Researcher: The target is a bacterial DHHA1 domain-containing protein.

Target sequence: MILTNLLNEDNIQPGNRFLVFALNPKQNIEVRVQWGKGKQNVVFAVGHSIVNRTCRTNVGSLMLEYGGGGHTKVGTCQIPATDWQRVQGELIDRLRQAG

Starting minibinder: NAEMSLRQDIRDAKRWLRVFKRLRKAARRGGKISGGKGRRFLVRLARYARQLIKATRRFLRDAQQELREVLA

Modeller: All the structures and binding effects we discuss are computed predictions rather than measurements.

Researcher: What does D12L/Y48M/D62N/E66D do to the binder?

Modeller: Predicted affinity falls. Neither the starting design nor this mutant can be placed reliably on the target, so contacts cannot explain the drop.

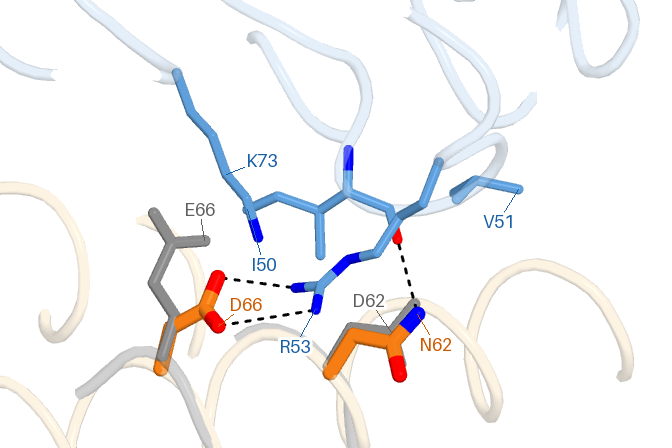
D62N/E66D near target Ile50, Val51, Arg53 and Lys73, with the old binder laid onto the new pose, old side chains gray, new ones orange and target residues blue. In every panel, a dashed line is a polar contact in that particular model; the discussion ignores those that don't recur across predictions.

Researcher: And W16F, in the first helix?

Modeller: Computed binding stays about level. The ring is smaller, the binder's placement remains uncertain, and the starting design stays.

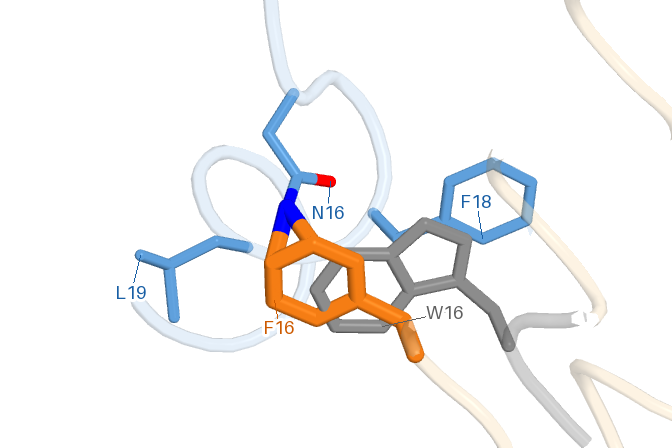
W16F with target Asn16, Phe18 and Leu19.

Researcher: What about D9F, in the same helix?

Modeller: It is predicted to impair binding. An aromatic ring replaces an acid, but there is no dependable model of what either touches.

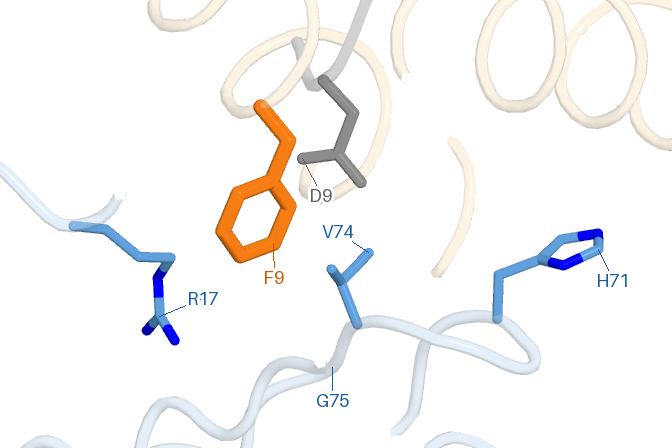
D9F with target Arg17, His71, Val74 and Gly75.

Researcher: And reversing that charge with D9K?

Modeller: Computed binding goes down, again without a settled pose. Both replacements remove a negative charge, which suggests the acid is useful.

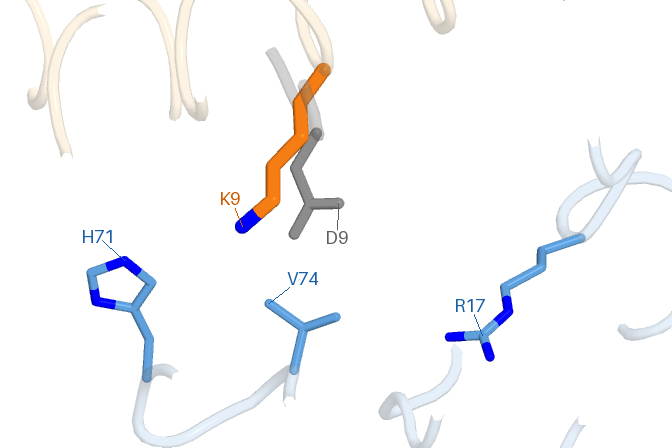
D9K with target Arg17, His71 and Val74.

Researcher: How does A2V/A13K/L52A/E66F fare?

Modeller: It is predicted to bind worse. The edits span both helices, and with the complex still unresolved, none can be singled out.

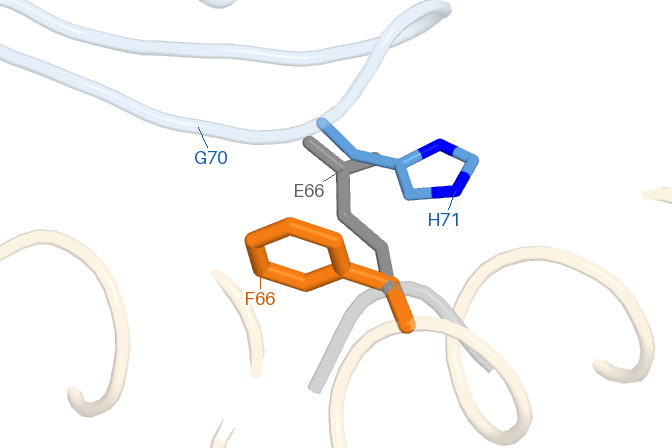
E66F near target Gly70 and His71, with the old binder laid onto the new pose.

Researcher: What about A13D/A55L/R58Y?

Modeller: Predicted affinity decreases, with no trustworthy contacts to say why. The starting sequence is still the best design so far.

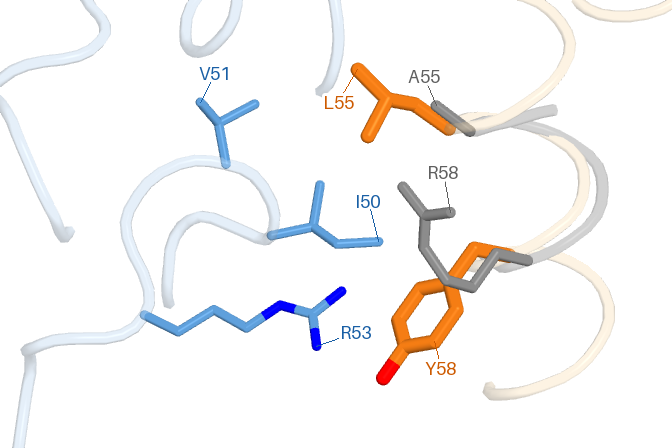
A55L/R58Y near target Ile50, Val51 and Arg53, with the old binder laid onto the new pose.

Researcher: And F59Y, in the second helix?

Modeller: Predicted affinity rises sharply, and the previously unplaced binder takes a well-defined position. Its Tyr59 hydrogen-bonds to target Arg17 and rests against target Phe18, Ile50 and Lys73. The only addition is a hydroxyl, so this spot, where hydrophobic and basic residues meet, seems to reward a polar tip. This becomes the best design so far.

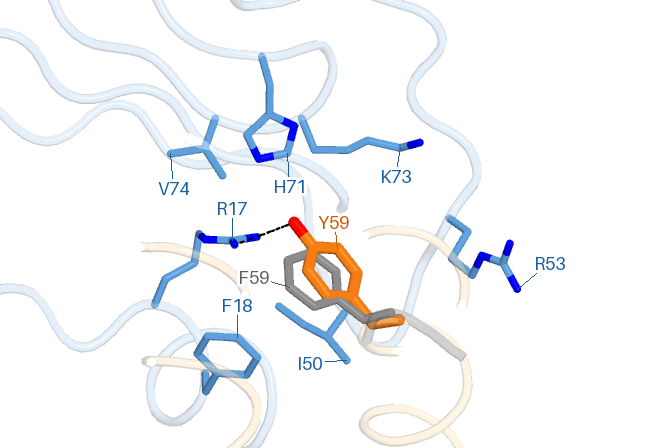
F59Y with target Arg17, Phe18, Ile50 and Lys73.

Researcher: Building on that, what does R15Y/Y59E/A63L do?

Modeller: Computed binding goes up. Binder Glu59 keeps the tyrosine's neighbours, but in place of the hydrogen bond it forms salt bridges with target Arg17, Arg53 and Lys73. Binder Leu63 grazes target Arg17 and His71, where alanine made no lasting contact, and position 15 has no stable partner before or after.

Elsewhere, binder Asp62 gains a salt bridge to target Lys73, and binder Asp12 meets target Phe18. Packing is lost between binder Asp9 and target His71, and between binder Phe20 and target Phe18. Matching the basic patch with an acid is a plausible reason for the gain, though the edits are not separated. All three carry forward.

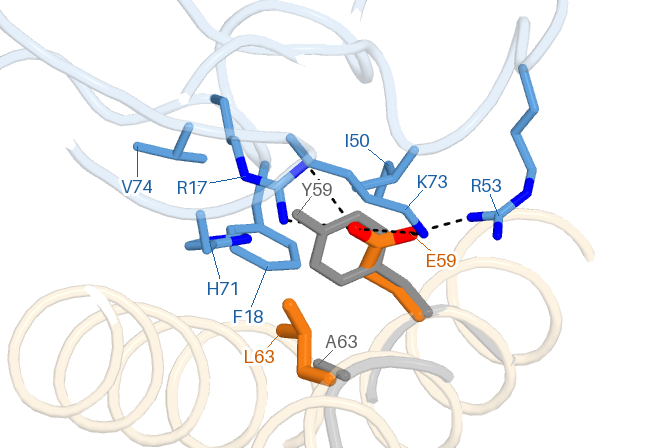
Y59E/A63L with target Arg17, Phe18, Arg53, His71 and Lys73.

Researcher: What happens with W16F/Q51F/D62E/E69A?

Modeller: Predicted affinity increases. Binder Phe16 lies against target Asn16, Phe18 and Leu19 as tryptophan did. It gives up the hydrogen bond to Asn16, while binder Asp12 gains one to that residue. Binder Phe51 reaches target Val51, which glutamine did not hold. Binder Glu62 keeps the aspartate's salt bridges to target Arg53 and Lys73, and position 69 stays uninvolved.

The added hydrophobic contact may help, but the credit belongs to the set: W16F alone made little difference, and that was in the poorly placed starting design. This mutant is now the best design so far.

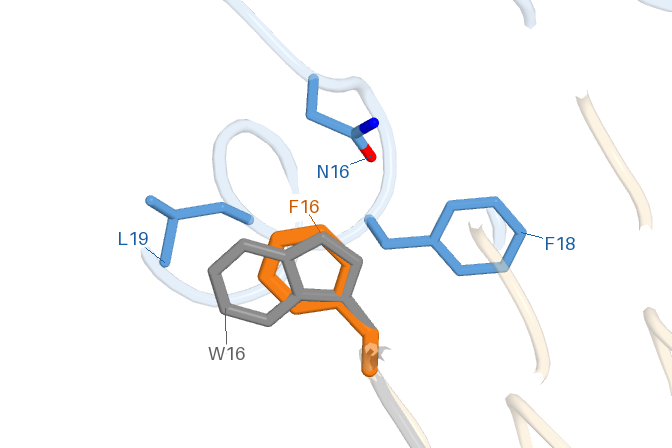
W16F with target Asn16, Phe18 and Leu19.

Researcher: How about L6M/E59I/L63I/E66N?

Modeller: Computed binding drops steeply, and the pose is no longer reliable. Before, binder Leu6 leaned on target His71, binder Leu63 brushed the surface, and binder Glu66 hydrogen-bonded to target Thr72, including its backbone. Isoleucine at 59 cannot make the glutamate's salt bridges. That fits a need for polarity there, as phenylalanine also left the binder unplaced, but the other edits may contribute.

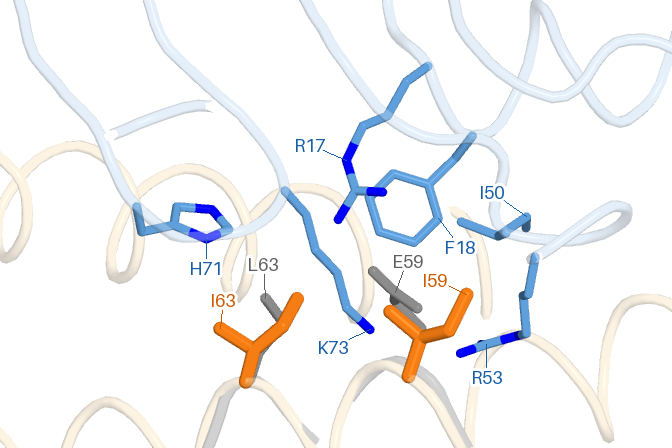
E59I/L63I near target Arg17, Phe18, Arg53 and Lys73, with the mutant laid onto the earlier design's pose.

Researcher: And Y48L/L52F/T56I, along the second helix?

Modeller: This mutant is predicted to bind much worse. Binder Tyr48 hydrogen-bonded to the backbone of target Ala22, whereas leucine holds nothing. Binder Phe52 keeps the leucine's contact with target Ala22 and adds Val51. Binder Ile56 touches target Phe18 as threonine did, and binder Asp9 now does too. The extra packing evidently does not compensate. The missing hydrogen bond is a suspect, though bulk at 52 or 56 could also hurt.

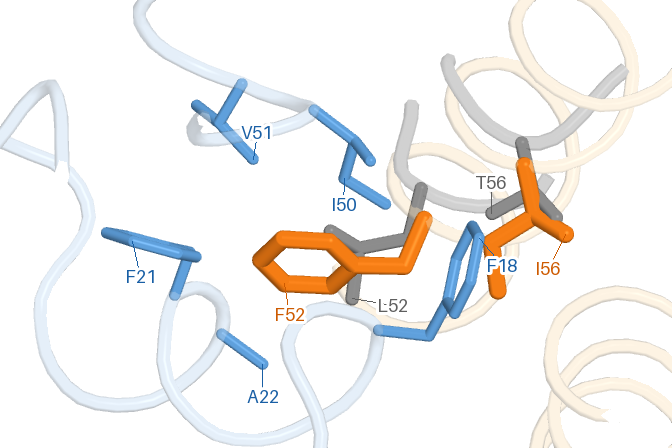
L52F/T56I with target Phe18, Phe21, Ala22 and Val51.

Researcher: What does V19F do?

Modeller: Predicted affinity is essentially unchanged. Neither side chain at this first-helix position engages the target consistently, so the larger ring probably has nothing to grip. The edit is not kept.

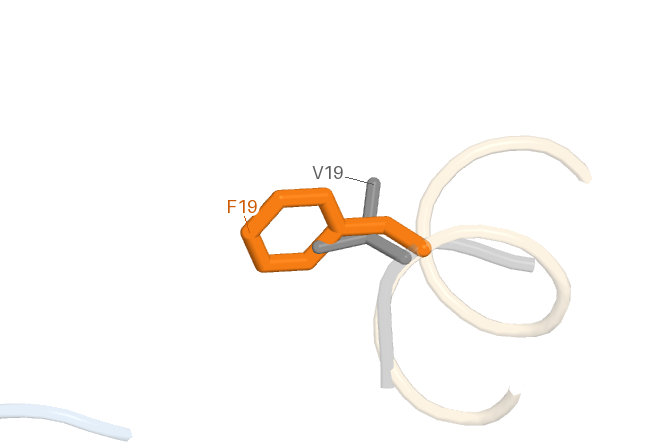
V19F, with no target residue close enough to draw.

Researcher: And L6H?

Modeller: It is predicted to impair binding. Binder His6 sits against target His71 just as leucine did, so the contacts do not explain the loss. A more hydrophobic side chain may simply cover that ring better.

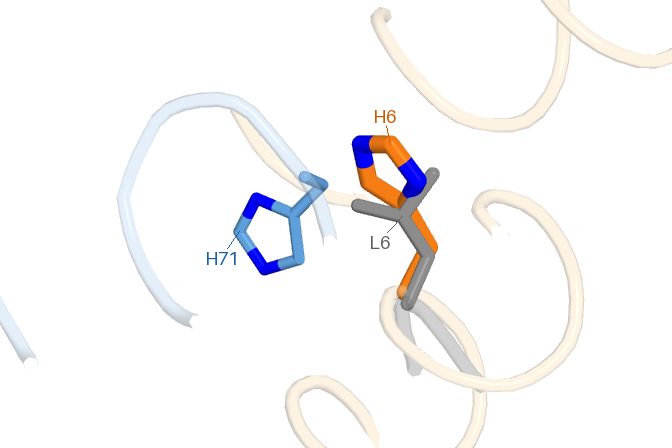
L6H with target His71.

Researcher: What about A2G/S5P/D12L/A13R?

Modeller: Predicted affinity falls a long way, and the binder's position becomes uncertain. Previously, binder Ala2 skimmed target Gly70 and His71, and binder Ser5 lay against Gly70. Binder Asp12 hydrogen-bonded to target Asn16 and, like binder Ala13, touched target Phe18. Glycine and proline can weaken a helix, leucine cannot make that hydrogen bond, and arginine may crowd Phe18. Any of these could be responsible.

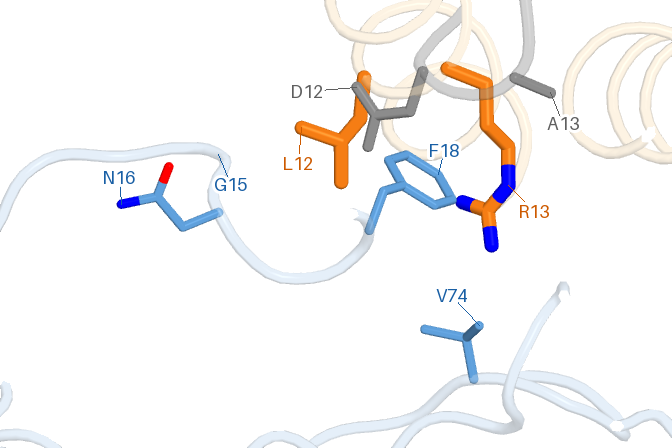
D12L/A13R with target Gly15, Asn16, Phe18 and Val74.

Researcher: And Y48M alone?

Modeller: Computed binding goes down heavily. Methionine loses the tyrosine's hydrogen bond to the backbone of target Ala22 and finds no lasting partner. Binder Phe20 also loses contact with Ala22, while binder Glu59 gains packing against target Arg53. This single edit shows that Tyr48 matters in the model. Together with the leucine mutant, it suggests that tyrosine anchors this end of the interface in a way these nonpolar side chains cannot.

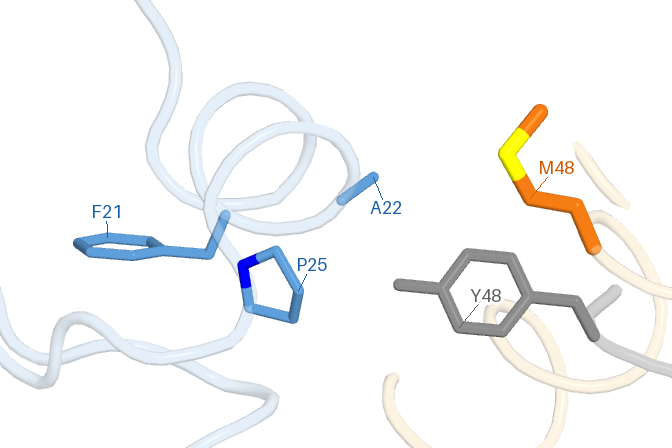
Y48M with target Phe21, Ala22 and Pro25.

Researcher: What does V19F/S34A/G35N give?

Modeller: Predicted affinity holds roughly steady. Binder positions 34 and 35 lie in the loop between the helices and, like 19, make no persistent contact before or after. None of these edits is kept.

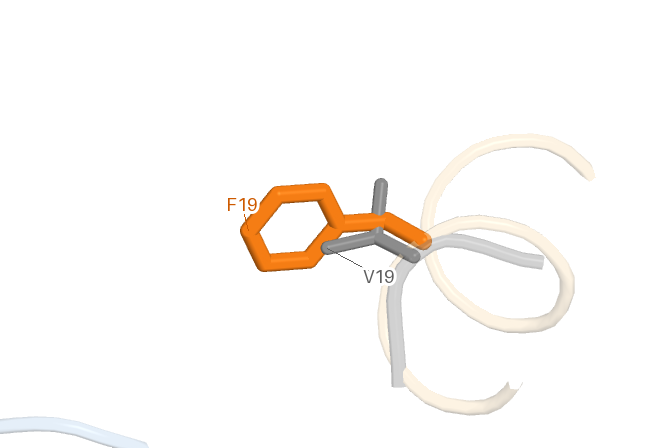
V19F, with no target residue near enough to appear.

Researcher: Which design is best overall?

Modeller: The one made by F59Y, then R15Y/Y59E/A63L, then W16F/Q51F/D62E/E69A. It is predicted to bind far better than the start, with a confidently modelled interface.

Final sequence: NAEMSLRQDIRDAKYFLRVFKRLRKAARRGGKISGGKGRRFLVRLARYARFLIKATRRELRELQQELRAVLA

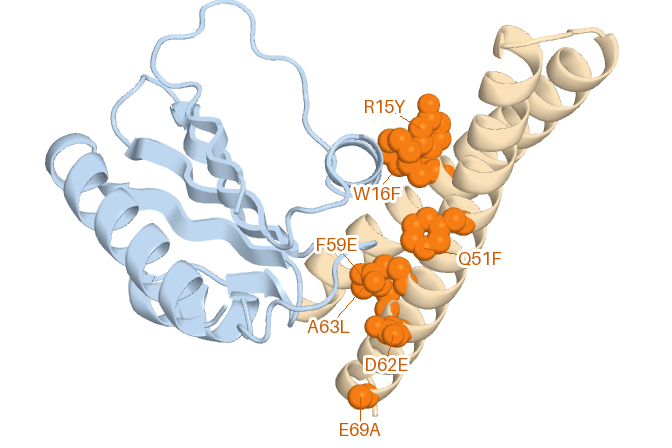
The whole final complex, with the target pale blue, the binder pale orange and side chains that differ from the start as orange spheres.

Researcher: What does this target want from a binder?

Modeller: The predictions favor acids facing its basic patch: binder Glu59 for target Arg17, Arg53 and Lys73, binder Glu62 for Arg53 and Lys73, and binder Asp9 for Arg17. They also favor hydrogen bonds from binder Tyr48 to the target's Ala22 backbone, binder Asp12 to target Asn16, and binder Glu66 to target Thr72.

Close packing completes the interface. Binder Ala13, Phe16 and Thr56 surround target Phe18, binder Phe20 and Leu52 meet target Ala22, binder Phe51 meets target Val51, and binder Leu6 covers target His71.

Single edits give the firmest guidance, favoring a polar tip at 59, tyrosine at 48, leucine over histidine at 6 and aspartate at 9. The rest relies on modelled contacts and grouped edits. The predictions argue against trading polar anchors for purely hydrophobic side chains, and possibly against helix breakers near the binder's N-terminus. They show little to gain from the edits at 19, 34 and 35.